Q: The target is a CENP-V/GFA domain-containing protein from Penicillium, possibly just one domain of it: MMTGSCLCNANKYQIEEKNIIRKITCHCARCRKISGGWSTTNLVVQKEGFKLTSTSTWQTLVPGLSHATSTFNPSLPDKRHGHICFCRHCGSVMYREAEVDGFRDLYFVPVGSLDDIDYVREMKEEEWY

The starting binder is this nanobody: QVQLVESGGGLVQAGGSLRLSCAASGRTSITFAYGWFRQAPGKEREFVAAILAYNDYPYYADSVKGRFTISRDNAKNTVYLQMNSLKPEDTAVYYCAATVRFTFDFGAEDFDYWGQGTQVTVSS

Backbone model:
């Protein structure tokens, strides 16, 4: 069981390790703009093994996540959109998802949001441009 | 590296059916997707269908939707293309392909490994 959180700790998650498919670093223009850096590195996780949690200090009074819609992979035939799910208070990206058939059961979880990153450093990484 | 060997091509009358097989061997555990492409004489290689390795989700070119079905047998590392209601314009060399790269695009340039091809000829 792996855990992650946003910078302010208002939003937390758990990942079942068996549901992690791969680790991907993407260098495309959209990923550069999402991270504000050269790339994004994400775990590709099946949604069935991902669970949002919260601290008691962020109860139902303040919604923990917000979404931004972006065109995800505009070269695909259906030109589906993606969602960037981030903490509304500190801005940390918690996960991304794609509205693309075949990929709707996946979250893309930025490795920087993991509480213990040592586990994922050993995983094989794929690079995209 | 992944090796791919197609079989099951041949001559069939229009309206008929044919099933192609693609036996995959080597480091198949890292394969992200398998695909079928076809190339008619004087034309560019054309996407036909693809299947994701982790959940068997299929994709089809519009020209073959409803007529062709891609599937696979994970235990045998074999990918199938069931072709029904065949038309003369389906005549081509059919290629099995595989990629290890995570991609939402299924162009020929996104596939790393290719079979030798099998001829499908549909007579009128």
């Amino acid at each position: 069981m792996m855990t992650g959180s946003c910078l302010c700790n208002a939003n937390k998650y758990q990942i079942e390790e068996k549901n992690i498919i791969r680790k991907i670093t993407c260098h495309c223009a959209r990923c550069r703009k999402i991270s504000g850096g050269w790339s994004t590195t994400n775990l590709v996780v099946q949604k069935e093994g991902f669970k949002l949690t919260s601290t008691s200090t962020w109860q139902t009074l303040v919604p923990g996540l917000s979404h931004a819609t972006s065109t995800f992979n505009p070269s695909l035939p259906d030109k589906r959109h993606g969602h960037i799910c981030f903490c509304r208070h500190c801005g940390s990206v918690m996960y991304r998802e794609a509205e693309v058939d075949g990929f709707r059961d996946l979250y893309f979880v930025p490795v920087g949001s993991l509480d213990d990153i040592d586990y994922v450093r050993e995983m094989k990484e794929e690079e995209w441009y | 590296q992944v090796q791919l060997v197609e079989s099951g091509g041949g001559l069939v009358q229009a309206g008929g059916s044919l099933r192609l097989s693609c036996a995959a061997s080597g480091r198949t555990s890292i394969t992200f997707a398998y695909g079928w492409f076809r190339q008619a004489p004087g034309k560019e290689r054309e996407f036909v269908a693809a299947i994701l390795a982790y959940n068997d989700y299929p994709y089809y070119a519009d020209s073959v939707k409803g007529r062709f079905t891609i599937s696979r047998d994970n235990a045998k590392n074999t990918v199938y293309l069931q072709m029904n209601s065949l038309k003369p314009e389906d005549t081509a060399v059919y290629y099995c392909a595989a990629t290890v790269r995570f991609t939402f695009d299924f162009g020929a340039e996104d596939f790393d490994y290719w079979g030798q091809g099998t001829q499908v000829t549909v007579s009128s």

A: All structures and outcomes here are computed, and none is confirmed by experiment.

Q: With residues numbered sequentially along each chain, what does p.Tyr57Leu do in the binder's CDR2?

A: Tyr57 rests against the target's Asp101 and Gly102. The candidate is less likely to bind, by the model, and has no reliable placement. A flat ring probably covers this loop better than branched leucine.

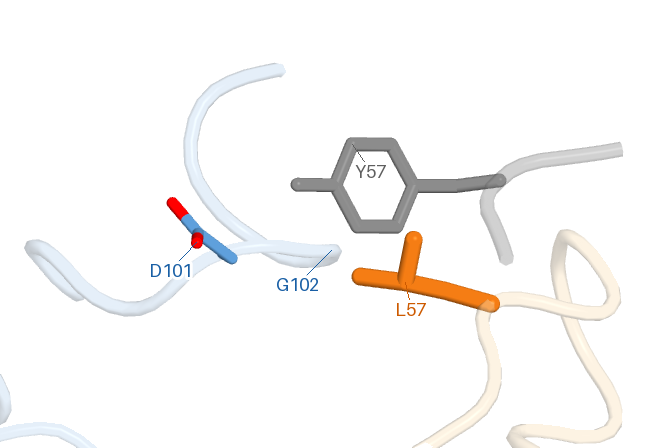
Position 57 with the old tyrosine in gray, the new leucine in orange and target Asp101 and Gly102 in blue. Only one of the repeated predictions is pictured each time, with dashes for its possible hydrogen bonds; the description keeps to bonds found in a majority of the models.

Q: What about p.Val100Ser in CDR3?

A: The binder's Val100 hydrogen-bonds through its backbone to target Arg22. Serine comes out behind in the prediction, with an uncertain pose. It has the same backbone groups, so valine's branching may help hold them in position.

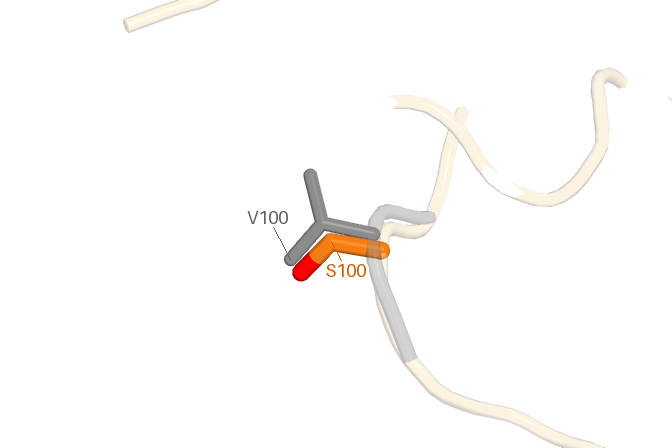
p.Val100Ser, laid onto the baseline pose, with no target residue near enough to draw.

Q: And p.Tyr57Arg?

A: This replaces the ring lying on target Asp101 and Gly102. The model rates the candidate less likely to bind and cannot place it firmly. Arginine could pair with aspartate, but together with leucine it suggests that the ring's shape matters more.

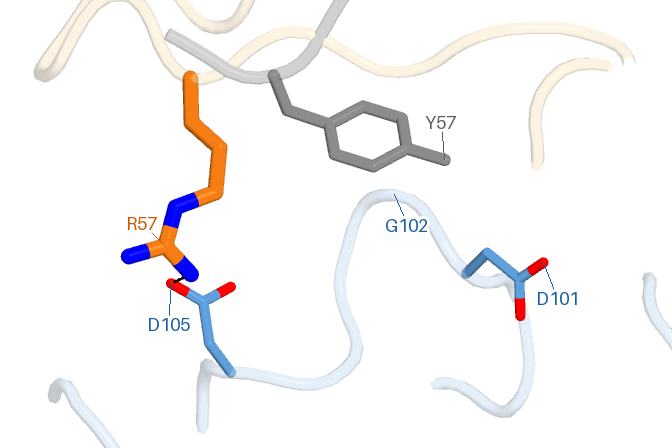
p.Tyr57Arg beside target Asp101, Gly102 and Asp105.

Q: How does p.Ile30Asp fare in CDR1?

A: Ile30 only grazes target Arg22 and Lys124. The candidate comes out ahead in the prediction and becomes the baseline. Asp30 makes a backbone hydrogen bond to Arg22, and binder Phe102 now packs against that arginine too. The gain may reflect better seating of the loops rather than charge pairing.

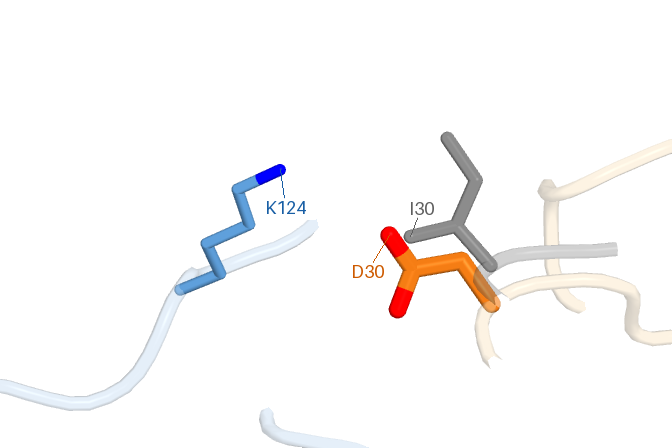
p.Ile30Asp near target Lys124.

Q: What follows from p.Tyr54Trp + p.Tyr59Asn + p.Asp105Gln + p.Gly107Thr?

A: Tyr54 packs against target Ile21, Gln46, Asp105 and Leu106, hydrogen-bonding to that aspartate and the Gly102 backbone. Tyr59 bonds to the backbone of target Asp101. The binder's own Asp105 meets target Ser70 and Thr71, while its Gly107 has no lasting contact.

The prediction puts this candidate far behind, without a dependable pose. Tryptophan may crowd the site that tyrosine fits, though no change is isolated.

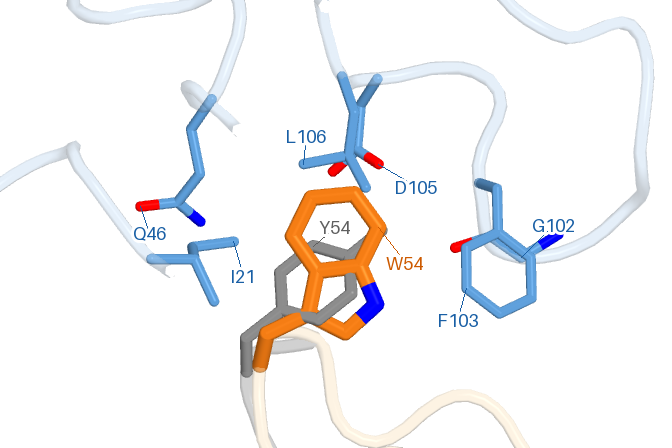
p.Tyr54Trp, laid onto the baseline pose, among target Ile21, Gln46, Gly102, Asp105 and Leu106.

Q: What does p.Tyr59Arg do?

A: Tyr59 offers that hydrogen bond to the target's Asp101 backbone. The candidate comes out about level in the prediction, so the baseline stays. Arg59 loses the bond and approaches the like-charged target Arg80, while binder Phe104 gains packing on target Ala98 and Val100. These effects may cancel.

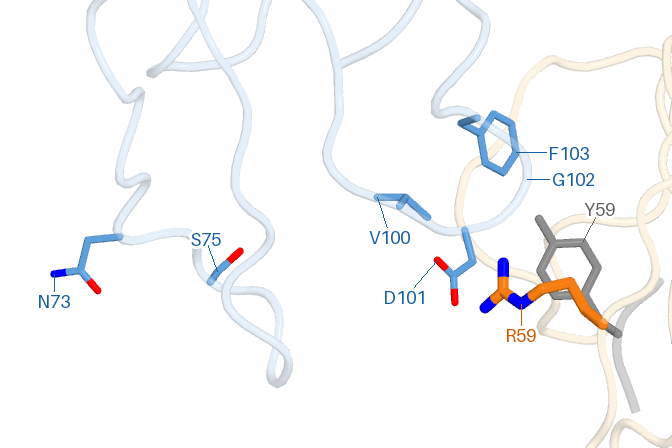
p.Tyr59Arg near target Asn73, Ser75 and Asp101.

Q: And p.Arg27Gln in CDR1?

A: Arg27 sits near another positive charge, target Lys124. By the model, the candidate is about as likely to bind, and the change is not kept. Gln27 makes no persistent contact, suggesting that the repulsion costs little.

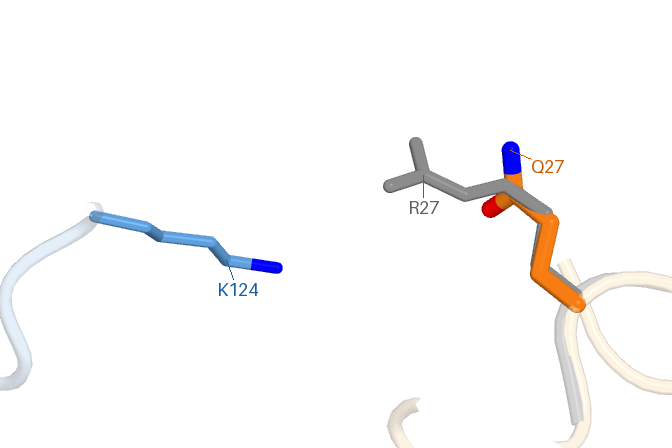
p.Arg27Gln with target Lys124.

Q: What happens with p.Arg101Asn + p.Phe106Ile in CDR3?

A: Arg101 lies against target Glu126, and Phe106 brushes target Phe72. The candidate is much less likely to bind, by the model, and its position is unresolved. Losing a long, positive side chain beside glutamate could be responsible, as could losing the ring.

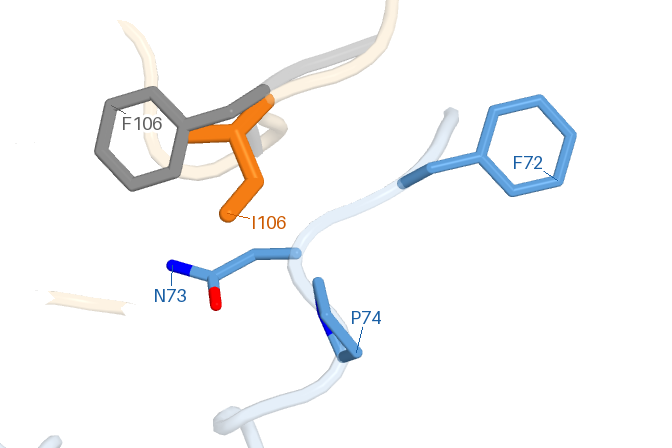
p.Phe106Ile, laid onto the baseline pose, by target Phe72, Asn73 and Pro74.

Q: How about p.Phe104Ile + p.Glu109Gln?

A: Phe104 nestles against target Phe103 and Trp128, while Glu109 has no regular partner. This pair falls far behind in the prediction, with no settled arrangement. Lost packing between aromatic rings is the likelier cause, although the two changes are not separated.

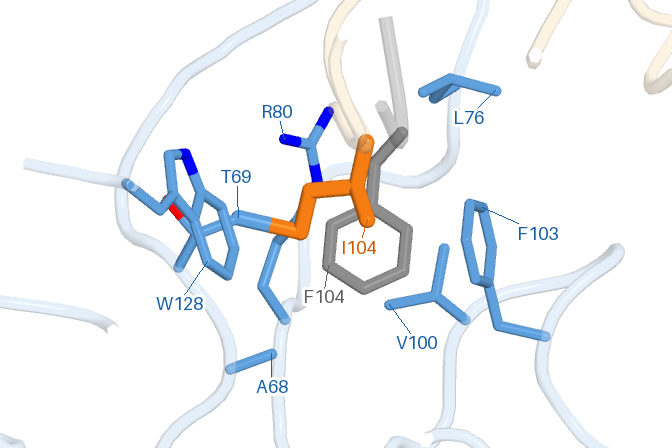
p.Phe104Ile with target Ala68, Val100, Phe103 and Trp128.

Q: What of p.Phe102His + p.Asp105Tyr?

A: Phe102 sits among target Arg22, Ile24, Val44, Phe103, Leu106, Phe108 and Trp128, with its backbone hydrogen-bonded to Glu126 and Trp128. Binder Asp105 touches target Ser70 and Thr71.

The model makes binding far less likely and finds no trustworthy pose. Smaller, polar histidine may suit this largely hydrophobic pocket poorly, and the bulky tyrosine could also interfere.

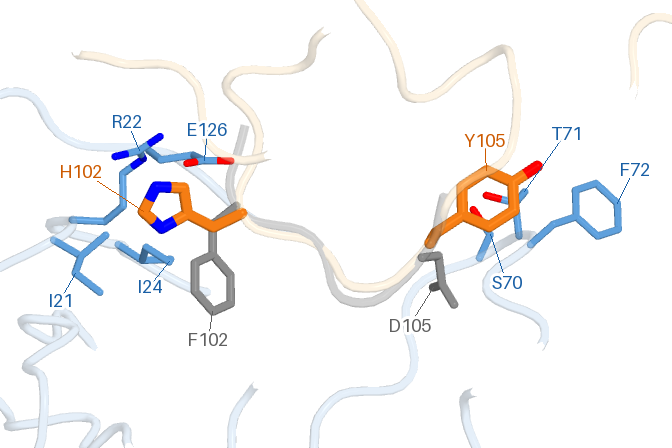
p.Phe102His + p.Asp105Tyr, laid onto the baseline pose, with target Arg22, Ile24, Ser70 and Thr71.

Q: What does p.Phe32Met + p.Leu52Gln + p.Tyr59Pro + p.Phe102Leu give?

A: Phe32 contacts target Arg22 and Phe103, and Leu52 covers target Gly102 and Phe103. Tyr59 bonds to the target's Asp101 backbone, and Phe102 fills the pocket.

The candidate trails by a wide margin in the prediction and cannot be placed with confidence. Several side chains around target Phe103 change together, plausibly loosening that hydrophobic cluster. Proline could also distort the binder's backbone.

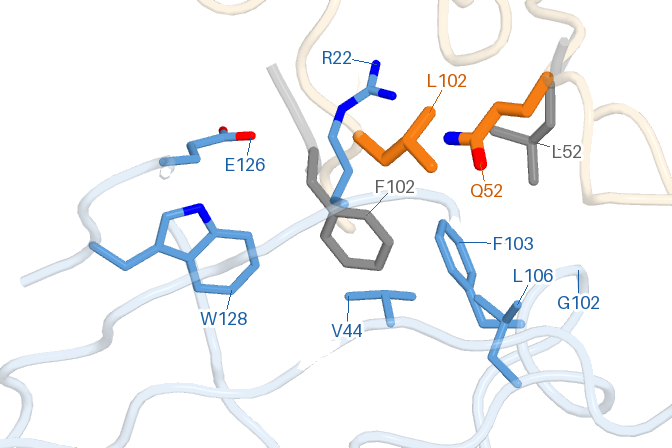
p.Phe102Leu and p.Leu52Gln, laid onto the baseline pose, near target Val44, Gly102, Phe103 and Trp128.

Q: And p.Asn55Tyr + p.Val100Glu + p.Phe102Leu + p.Glu109Asn?

A: Asn55 hydrogen-bonds to the target's Gly102 backbone, and the backbone of binder Val100 bonds to target Arg22. Phe102 occupies the pocket, while Glu109 has no stable contact.

Binding is much less likely, by the model, and no clear pose emerges. Leucine is hydrophobic but may underfill the pocket, though the changes at 55 and 100 are also plausible causes.

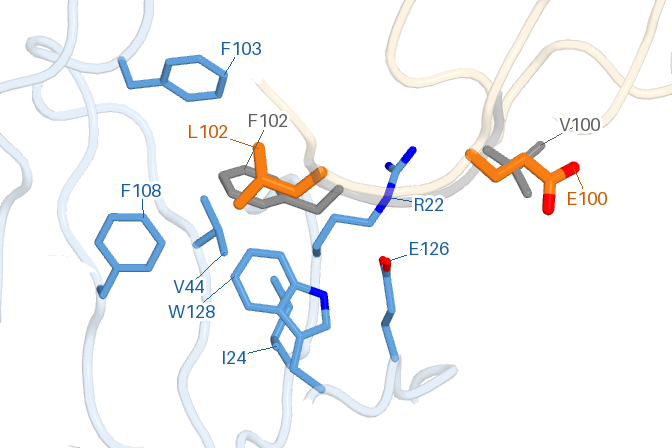
p.Phe102Leu and p.Val100Glu, laid onto the baseline pose, with target Arg22, Ile24, Phe108 and Trp128.

Q: How does p.Thr31Glu + p.Leu52Ala + p.Phe102His + p.Thr103Leu do?

A: Thr31 skims target Arg22, Leu52 lies over target Gly102 and Phe103, and Phe102 sits in the pocket. Binder Thr103 lightly touches target Phe103 and Trp128.

This candidate lands far behind in the prediction, with its placement in doubt. Alanine and histidine both reduce hydrophobic surface, which may explain it, but neither can be blamed alone.

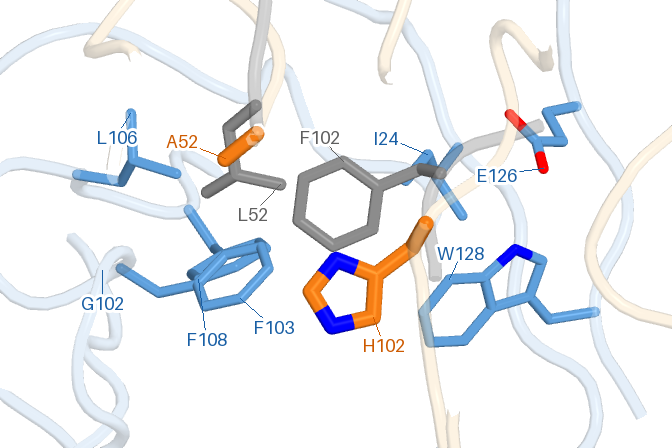
p.Phe102His and p.Leu52Ala, laid onto the baseline pose, among target Ile24, Gly102, Phe103 and Phe108.

Q: What about p.Thr103Ser + p.Asp110Asn?

A: Thr103 has only that light contact with target Phe103 and Trp128, and Asp110 has no consistent partner. The candidate is more likely to bind, by the model, and both changes join p.Ile30Asp in the baseline.

Ser103 keeps the light contact and Asn110 still has no partner, but binder Phe104 gains packing on target Ala98. CDR3 may settle better, though which change helps is unknown.

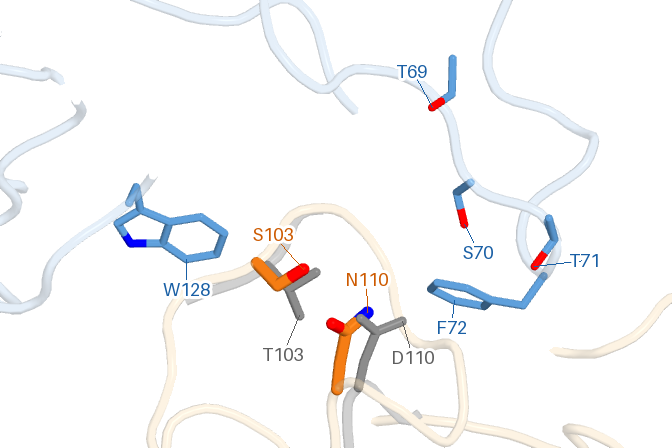
p.Thr103Ser + p.Asp110Asn, with target Thr69, Ser70, Thr71, Phe72 and Trp128.

Q: What does p.Asn55Thr do in CDR2?

A: Asn55 supplies a hydrogen bond to the target's Gly102 backbone. Threonine comes out far behind in the prediction, leaving the pose undetermined. Although polar, it is shorter and branched, so it probably cannot reproduce asparagine's bond or the local loop shape.

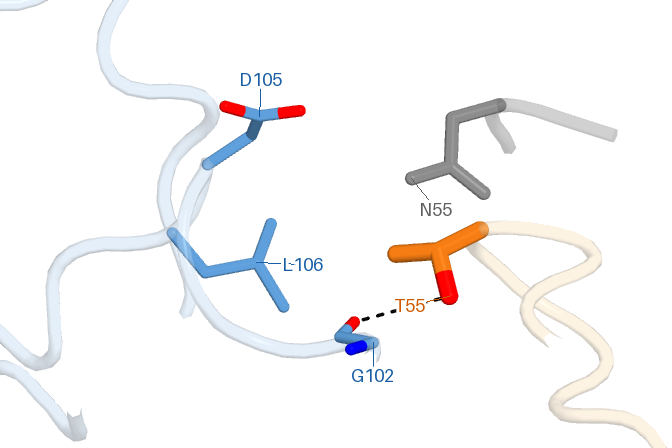
p.Asn55Thr beside target Gly102, Asp105 and Leu106.

Q: And p.Asp30Arg + p.Thr31Ile + p.Ala53Val + p.Thr99Leu?

A: Asp30 has its backbone bond to target Arg22, which Thr31 only grazes. Ala53 and Thr99 make no sustained target contact. The prediction puts this candidate ahead, and it becomes the baseline.

Arg30 keeps the backbone bond and packs against Arg22 despite their like charges. Ile31 still just brushes that residue, and Val53 and Leu99 have no steady contact. Added packing or firmer loops might help, but no single change can take the credit.

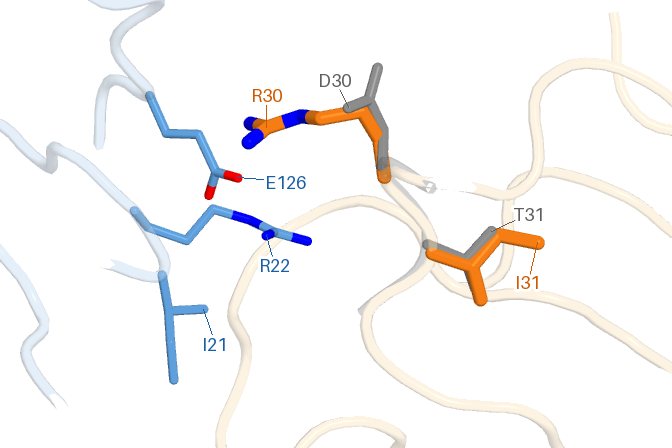
p.Asp30Arg and p.Thr31Ile near target Ile21, Arg22 and Glu126.

Q: Which design is best overall?

A: That candidate, carrying p.Ile30Arg + p.Thr31Ile + p.Ala53Val + p.Thr99Leu + p.Thr103Ser + p.Asp110Asn relative to the start. By the model, it is far more likely to bind than the starting nanobody, though its interface is predicted with only moderate confidence.

Its sequence is: QVQLVESGGGLVQAGGSLRLSCAASGRTSRIFAYGWFRQAPGKEREFVAAILVYNDYPYYADSVKGRFTISRDNAKNTVYLQMNSLKPEDTAVYYCAALVRFSFDFGAENFDYWGQGTQVTVSS

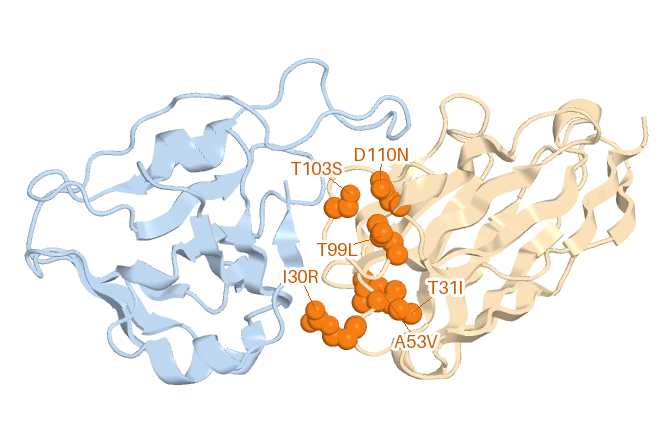
The final complex, with the target pale blue, the binder pale orange and side chains that differ from the start as orange spheres.

Q: What does this target want from a binder?

A: The predictions favor a hydrophobic cluster around target Phe103. Binder Phe102 fills the pocket lined by target Ile24, Val44, Leu106, Phe108 and Trp128, supported by binder Phe104, Phe32 and Leu52. Every candidate replacing one of these falls far behind, although always with other changes present.

Along the target's Asp101–Gly102 loop, single changes argue for asparagine at binder position 55 and the tyrosine ring at 57. Tyr54 packs and hydrogen-bonds alongside them, while position 59 tolerates arginine.

At target Arg22, the predictions favor backbone hydrogen bonds from binder positions 30 and 100. Valine is preferred to serine at 100, whereas both aspartate and arginine appear at 30 in improved designs, so charge seems secondary there. Binder Arg101 adds contacts with target Glu126 and Glu127.

The predicted gains come from changing residues with little or no initial target contact. The changes to avoid are those that shrink the hydrophobic cluster, make it polar or disturb the close fit around target Gly102.